Review of an antibody Fv designed against formate dehydrogenase

The target was a formate dehydrogenase sequence, possibly a single domain, from unclassified Porticoccaceae. Its site was a mostly helical surface that mixed hydrophobic and charged side chains and included a short loop. All structures and binding effects described here were predicted by computation, and none was measured in a laboratory.

Target sequence: MSESKLQRLVDMINQIALNMSANGGEQMVADQVAQHLEKFWAPPMKALITQQPLGVDIGLTPIAQIAVQSLLKIQQAKLD

Starting Fv: VH: QVQLQESGPGLVAPSQSLSITCTVSGFSLTSYAVNWVRQPPGKGLEWLGMITWDGNTKYNSALKSRLSISKDNSKSQVFLKMNSLHTDDTARYYCARQPIHEFDYWGQGTTLTVSS VL: DIVLTQSPASLSASVGETVTITCRASGNLINIIAWYQQKQGKSPQLLVYYADELADGVPSRFSGSGSGTQYSLKINSLQPDDFGSYYCQHHFLGLTTFGGGTKLEIK

Predicted complex (target, then binder):
């Protein structure tokens, strides 16, 4: 998968988080974003975001970063 | 090679029910959502509903009371059911794959005619 | 619910011309918009997604642009094979809406 596709996915997540930011506090918005990604994005697309190496900054905003961490926890729970 | 193919009854009388099957290949229904879209003759595209990779459904609010979408992952089939048919339901019915927000592969469609 | 309004509803153009089709939305799409081409008697095919990303195999003479509530599909150097209808589409929270379509006729 090309780096440009990853950056488009990152931009999408950041924009979704921004669009939802009026819904509540940072954690609530992040959880809503995570639920959207989990429910409507195909697993291979979500994997591009969640399987990035540790410590690599891919350009997620703070709220989007929390959302991706929540998504990762949801995915790990399904594997367990 | 990703493929979707719709099959249905062709001709149905008013007030009866429709059942259309979308058979997919080249991908797993556990990995992608599938959407149903229809197009009346000479008119535009109308979204009907979707089923996610894990089985959740969403429907066009104007049609929700008459629609049901289900799937059988092991048979690679998605089903569209519509009750209380009217002549306005005459259309070509498509299924399409959804990886993110867009529909990247479409079936060739199947025509439903609702006529006395 | 988001409403998508396409314009023009139809247009005619000559081979080699450049045409632009617009999609206006009732709310911010946050670039979550796709464009489809439907040739006469065929299924729709994805041209553009996420406002400006070309789908695989789509010629570079197609381009998407826009932001917020207004988006466009541009076709440079119009070819005879471009005849057909074009639709914009938005998806959010599981709900999908299509524009009313634009019929492109080649002179």

The prefixes H: and L: mark the binder's heavy and light chains, and unprefixed residues belong to the target. Numbering runs sequentially along each chain, without an antibody scheme. Each trial was made from and compared with the parent, the best design up to that point.

Trial 1. Glycine went in place of H:Pro99, whose backbone hydrogen-bonded to that of Ala42 from CDR-H3, and threonine in place of L:Gly94, which grazed Phe40 from CDR-L3. The pair was predicted to destabilize the complex greatly and was dropped. No reliable pose emerged. Glycine may have loosened one loop or threonine strained the other, but the effects could not be separated.

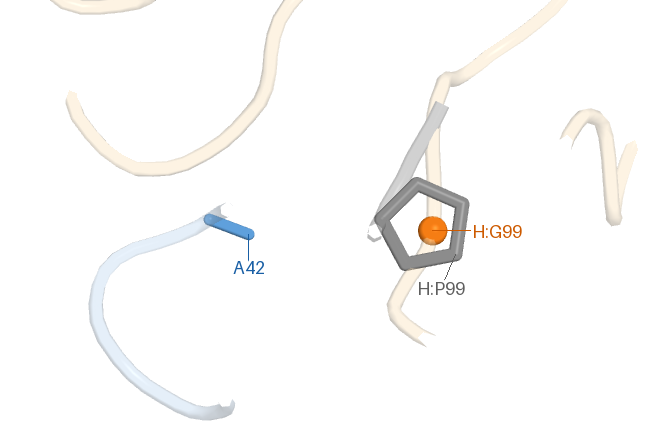
Glycine in place of H:Pro99 near Ala42, overlaid on the parent's pose, with the old residue gray, the new one orange and target residues blue. In every panel, a dashed line is a polar contact in that particular model; the description keeps to bonds found in a majority of the models.

Trial 2. Tyrosine alone was put in place of H:Pro99, the backbone partner of Ala42. This was predicted to destabilize the complex, and the parent stood. The pose was too uncertain for contacts to explain the result.

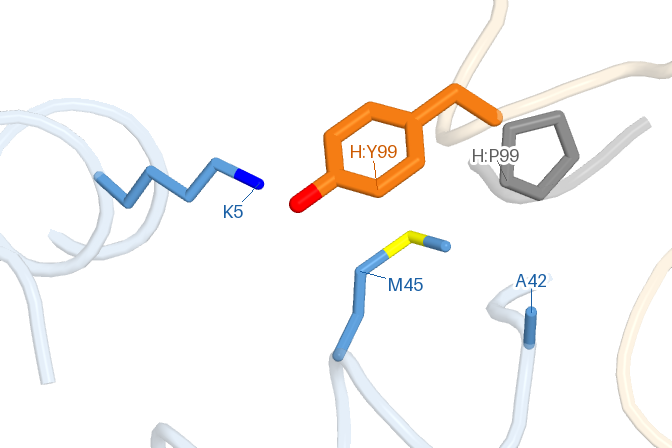
Tyrosine in place of H:Pro99, with Lys5, Ala42 and Met45.

Trial 3. Valine went in place of H:Trp53 in CDR-H2, which lay against Glu38 and Pro43 and hydrogen-bonded to the Trp41 backbone. Predicted stability hardly changed, and the substitution was not kept. Valine made no lasting contact, but H:Ser31 reached Pro43 and L:Tyr50 hydrogen-bonded to the Met12 backbone, perhaps offsetting the loss.

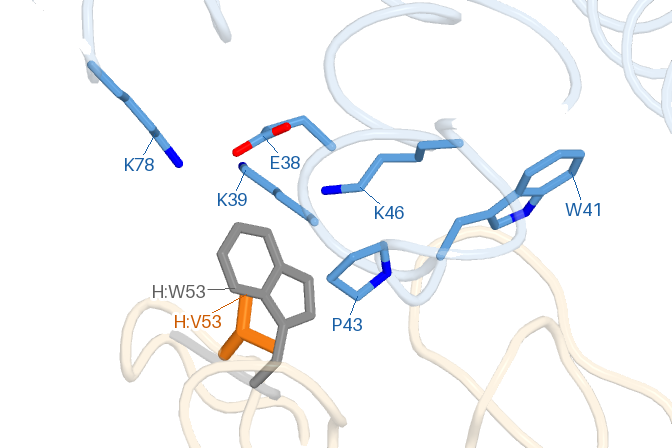
Valine in place of H:Trp53, with Glu38, Lys39, Trp41 and Pro43.

Trial 4. Valine in place of H:Trp53, which touched Glu38, Trp41 and Pro43, was combined with tyrosine in place of H:Pro99, which bonded to Ala42. Together they were predicted to stabilize the complex greatly, and this design became the parent. H:Tyr99 kept the backbone bond and rested against Ala42 and Met45, while H:Val53 only brushed Glu38 and Lys39. H:Ser31 and H:Tyr32 gained Pro43, H:Thr52 gained Lys39, and L:Tyr50 lost Asp11. Neither substitution had helped alone, so removing the bulky tryptophan may have let the heavy chain settle where tyrosine could fit.

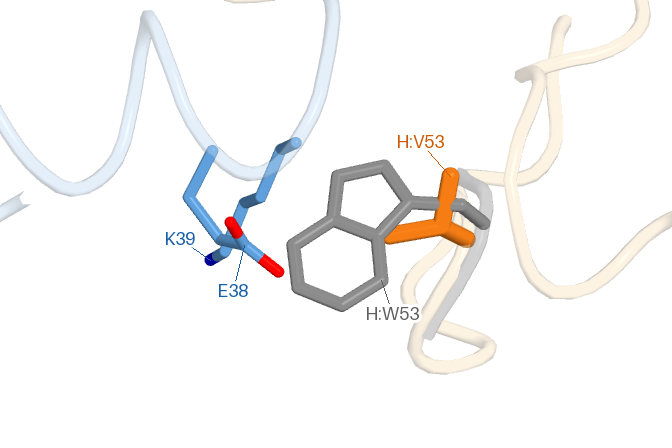
Valine in place of H:Trp53 near Glu38 and Lys39, with the earlier binder overlaid on the variant's pose.

Trial 5. Asparagine went in place of H:Thr52, which touched Lys39 and Phe40; histidine in place of L:Glu53, a CDR-L2 salt-bridge partner of Arg8; and phenylalanine in place of L:His91, which touched Phe40. The set was discarded, as it was predicted to destabilize the complex strongly. H:Asn52 only skimmed its neighbors, L:His53 hydrogen-bonded to Arg8, and L:Phe91 still met Phe40. The lost charge pair and looser packing were both plausible causes.

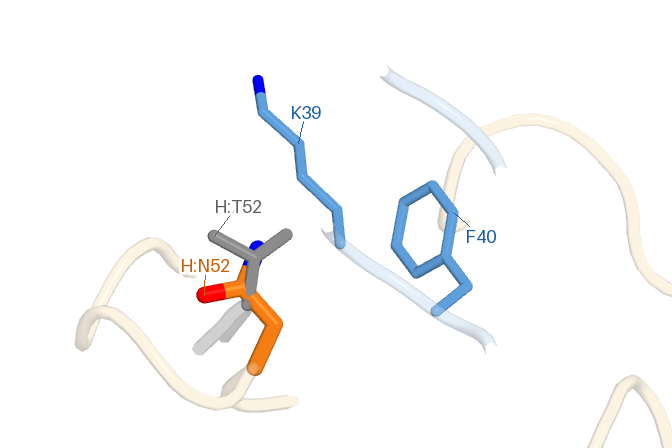
Asparagine in place of H:Thr52, with Lys39 and Phe40.

Trial 6. This trial put leucine in place of H:Tyr32 in CDR-H1, glutamine in place of H:Tyr99 and alanine in place of L:Glu53. Between them the tyrosines had covered Ala42, Pro43 and Met45, and the glutamate had paired with Arg8. A large destabilization was predicted, so the parent remained. No dependable pose was found, and the cost of losing two rings and a charge could not be apportioned.

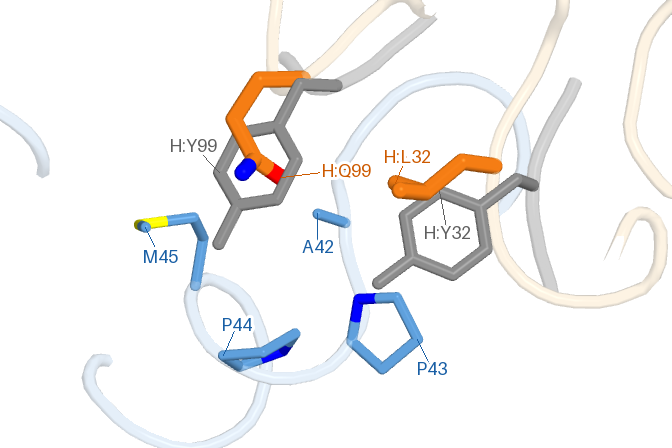
Glutamine in place of H:Tyr99 and leucine in place of H:Tyr32, with Ala42, Pro43, Pro44 and Met45.

Trial 7. Leucine in place of H:Tyr32, which lay on Ala42 and Pro43, came with glutamate in place of H:Asp54, which grazed Lys39. The pair was predicted to destabilize the complex sharply and was set aside. The pose was again uncertain. Aromatic rings often stack well on proline, which could explain why both leucine variants suffered, but that substitution was never tested alone.

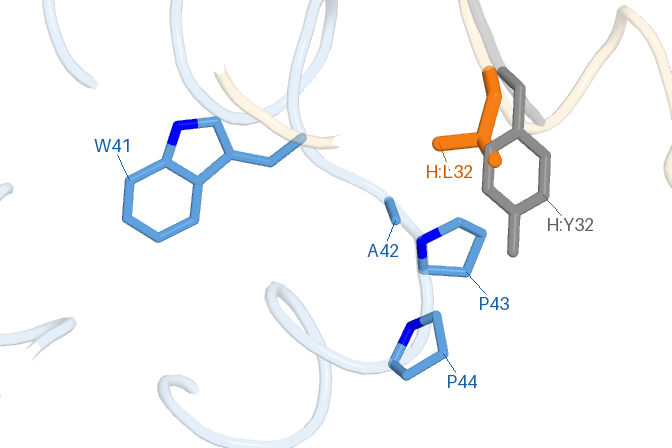
Leucine in place of H:Tyr32, overlaid on the parent's pose, with Trp41, Ala42, Pro43 and Pro44.

Trial 8. Isoleucine went in place of L:Tyr50, which rested against Arg8 and Met12 from CDR-L2. This single substitution was predicted to destabilize the complex greatly and was rejected. There was no trustworthy pose to inspect, but a short, branched side chain probably could not replace the broad face that tyrosine offered to arginine and methionine.

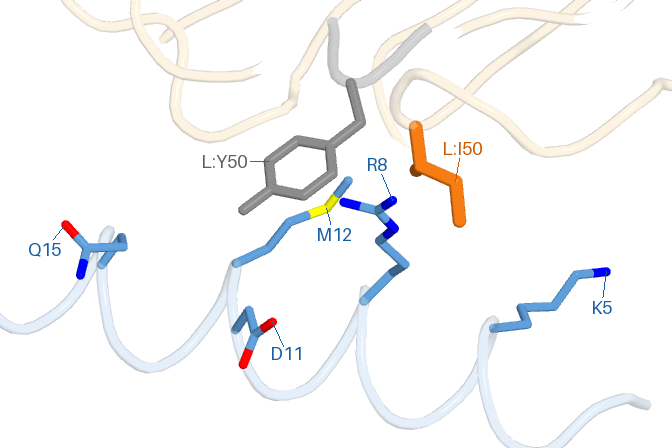
Isoleucine in place of L:Tyr50, with Arg8, Asp11, Met12 and Gln15.

Trial 9. Alanine went in place of H:Val53, which brushed Glu38 and Lys39, and leucine in place of L:Ile30, which met Gln15, Ile16 and Asn19 from CDR-L1. The two were predicted to destabilize the complex and were not retained. L:Leu30 missed Ile16, H:Ala53 grazed only Lys39, and H:Thr52 lost Lys39. Poorer packing apparently outweighed a new hydrogen bond from H:Gln98 to the Phe40 backbone and renewed contact between L:Tyr50 and Asp11.

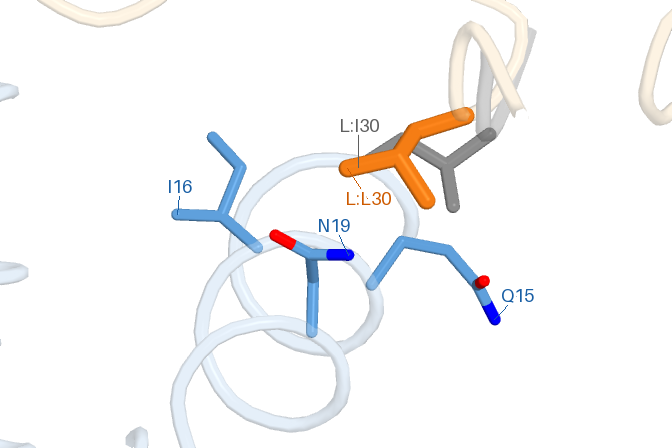
Leucine in place of L:Ile30, with Gln15, Ile16 and Asn19.

Trial 10. The substitutions were isoleucine in place of H:Val53, lightly touching Glu38 and Lys39; tryptophan in place of H:Tyr99, on Ala42 and Met45; and proline in place of L:Ile30, on Gln15, Ile16 and Asn19. They were predicted to destabilize the complex severely, leaving the parent in place. No pose could be assigned with confidence. Tryptophan may have been too large, or proline may have distorted CDR-L1.

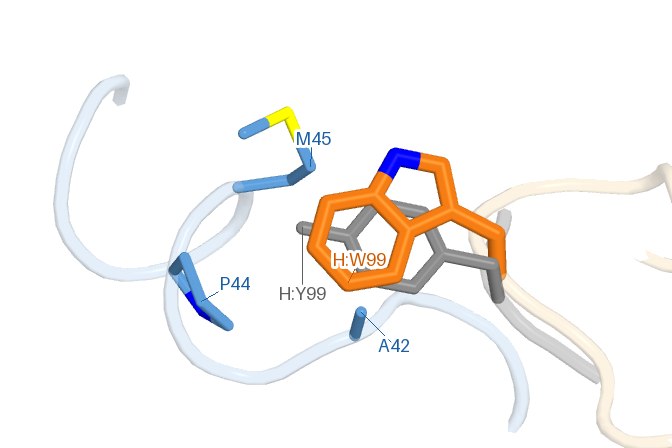
Tryptophan in place of H:Tyr99, with Ala42, Pro44 and Met45.

Trial 11. Methionine went in place of H:Ile100, which sat against Met12, Trp41 and Met45 from CDR-H3. The substitution was predicted to stabilize the complex and was carried forward. Methionine kept all three contacts and added Leu9, suggesting that its longer, flexible chain fitted this hydrophobic patch better.

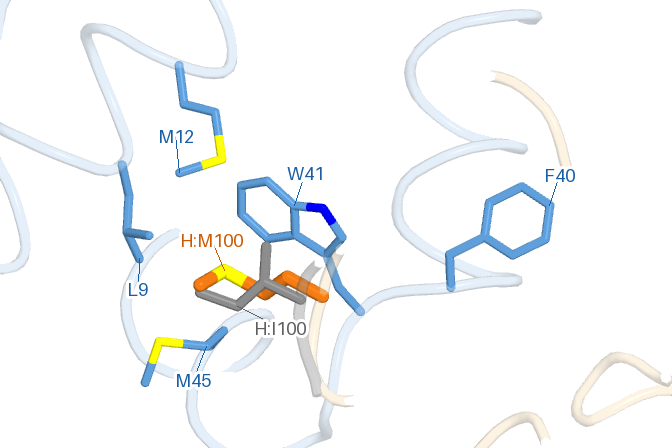
Methionine in place of H:Ile100, with Leu9, Met12, Trp41 and Met45.

Trial 12. Glutamine went in place of L:Asp52, which formed a salt bridge with Arg8, and serine in place of L:His91, which touched Phe40. The complex was predicted to be about as stable as before, and the parent was retained. Neither new residue held a contact, H:Thr52 lost Lys39, and L:Phe92 gained His36. Both old side chains seemed dispensable, perhaps because other binder residues also engaged Arg8 and Phe40.

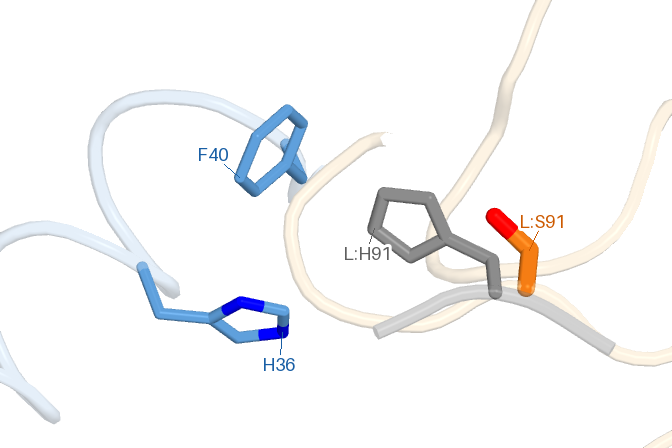
Serine in place of L:His91, with His36 and Phe40.

Trial 13. CDR-H2 received valine in place of H:Met50, which touched Phe40; isoleucine in place of H:Val53, which skimmed Glu38 and Lys39; and aspartate in place of H:Asn56, which grazed Lys39. Predicted to stabilize the complex, the trio became the new parent. H:Val50 kept Phe40, H:Ile53 packed against Glu38, and H:Asp56 formed a salt bridge with Lys39. Charge pairing and fuller packing probably helped, though no substitution was isolated.

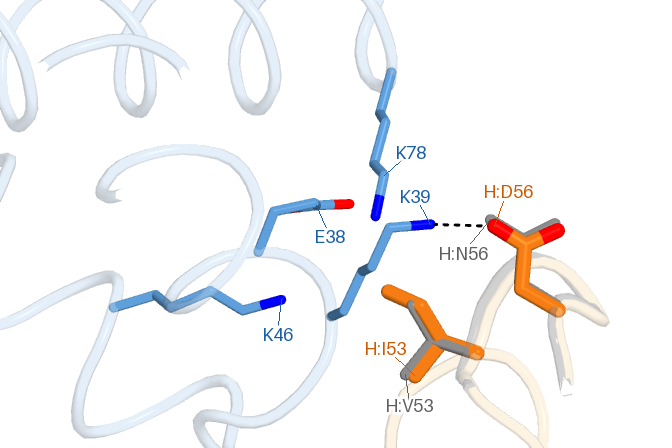
Isoleucine in place of H:Val53 and aspartate in place of H:Asn56, with Glu38 and Lys39.

Trial 14. Asparagine alone went in place of H:Thr52, which touched Lys39 and Phe40. Predicted stability was essentially unchanged, and threonine stayed. Asparagine held both contacts, and H:Ile53 gained Lys39. This hinted that the light-chain substitutions caused the loss in trial 5, although that parent was different.

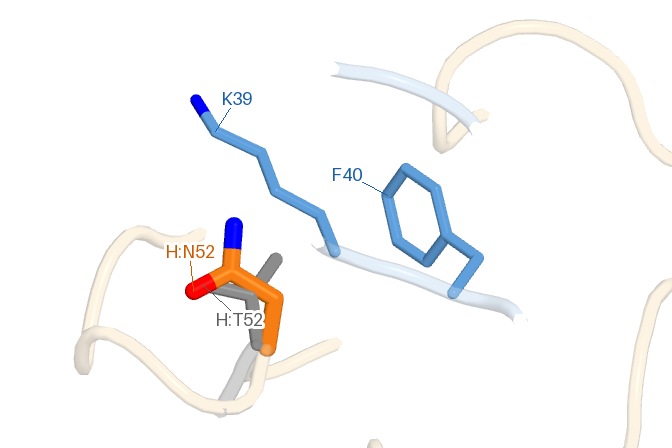
Asparagine in place of H:Thr52, beside Lys39 and Phe40.

Trial 15. Leucine went in place of H:Met100, then touching Met12, Trp41 and Met45; valine in place of L:Ile30, on Gln15, Ile16 and Asn19; and glutamine in place of L:Tyr50, on Arg8 and Met12. The combination was predicted to destabilize the complex and was dropped. H:Leu100 traded Met12 for Leu9, L:Gln50 kept both partners, and L:Val30 only brushed Gln15 and Asn19. L:Ile32 and L:Phe92 also lost Ile16, and L:His91 lost Phe40. Looser light-chain packing probably outweighed added CDR-H2 contact with Lys39.

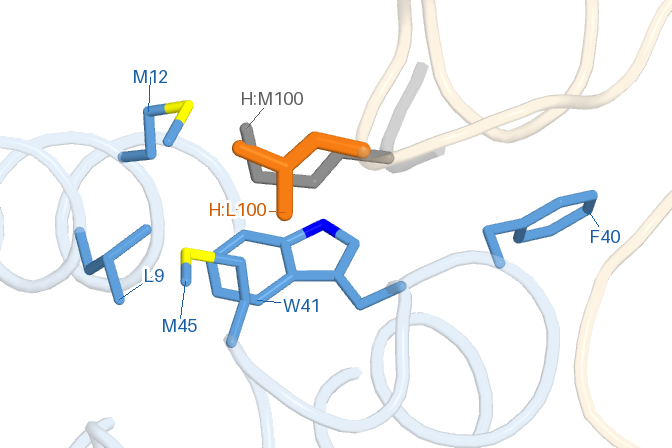
Leucine in place of H:Met100, with Leu9, Met12, Trp41 and Met45.

The best design came from trial 13, and its complex was predicted to be far more stable than the starting one, with a confidently modelled interface. It carried H:Val50, H:Ile53, H:Asp56, H:Tyr99 and H:Met100, with the light chain unchanged.

Final Fv: VH: QVQLQESGPGLVAPSQSLSITCTVSGFSLTSYAVNWVRQPPGKGLEWLGVITIDGDTKYNSALKSRLSISKDNSKSQVFLKMNSLHTDDTARYYCARQYMHEFDYWGQGTTLTVSS VL: DIVLTQSPASLSASVGETVTITCRASGNLINIIAWYQQKQGKSPQLLVYYADELADGVPSRFSGSGSGTQYSLKINSLQPDDFGSYYCQHHFLGLTTFGGGTKLEIK

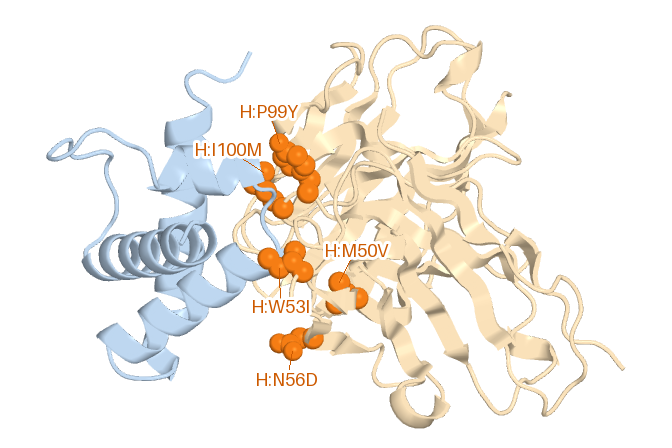
The whole final complex, with the target pale blue, the binder pale orange and side chains that differ from the start as orange spheres.

At the center of the site, the predictions favored flexible, hydrophobic H:Met100 against Met12, Trp41 and Met45, and H:Tyr99 against Ala42 and Met45. The tyrosine helped only with a smaller residue in place of H:Trp53. Beside them, H:His101 hydrogen-bonded to His36 and Trp41 but was never varied.

Around that center, the predictions favored aromatic L:Tyr50 over Arg8 and Met12. On the weaker evidence of combined substitutions, they also favored H:Tyr32 on Pro43, L:Ile30 reaching Ile16, and acidic H:Asp56 and L:Glu53 facing Lys39 and Arg8, respectively. They argued against isoleucine in place of L:Tyr50 and, less directly, against replacing H:Tyr32, H:Tyr99 or L:Ile30. H:Thr52, L:Asp52 and L:His91 appeared more tolerant of change.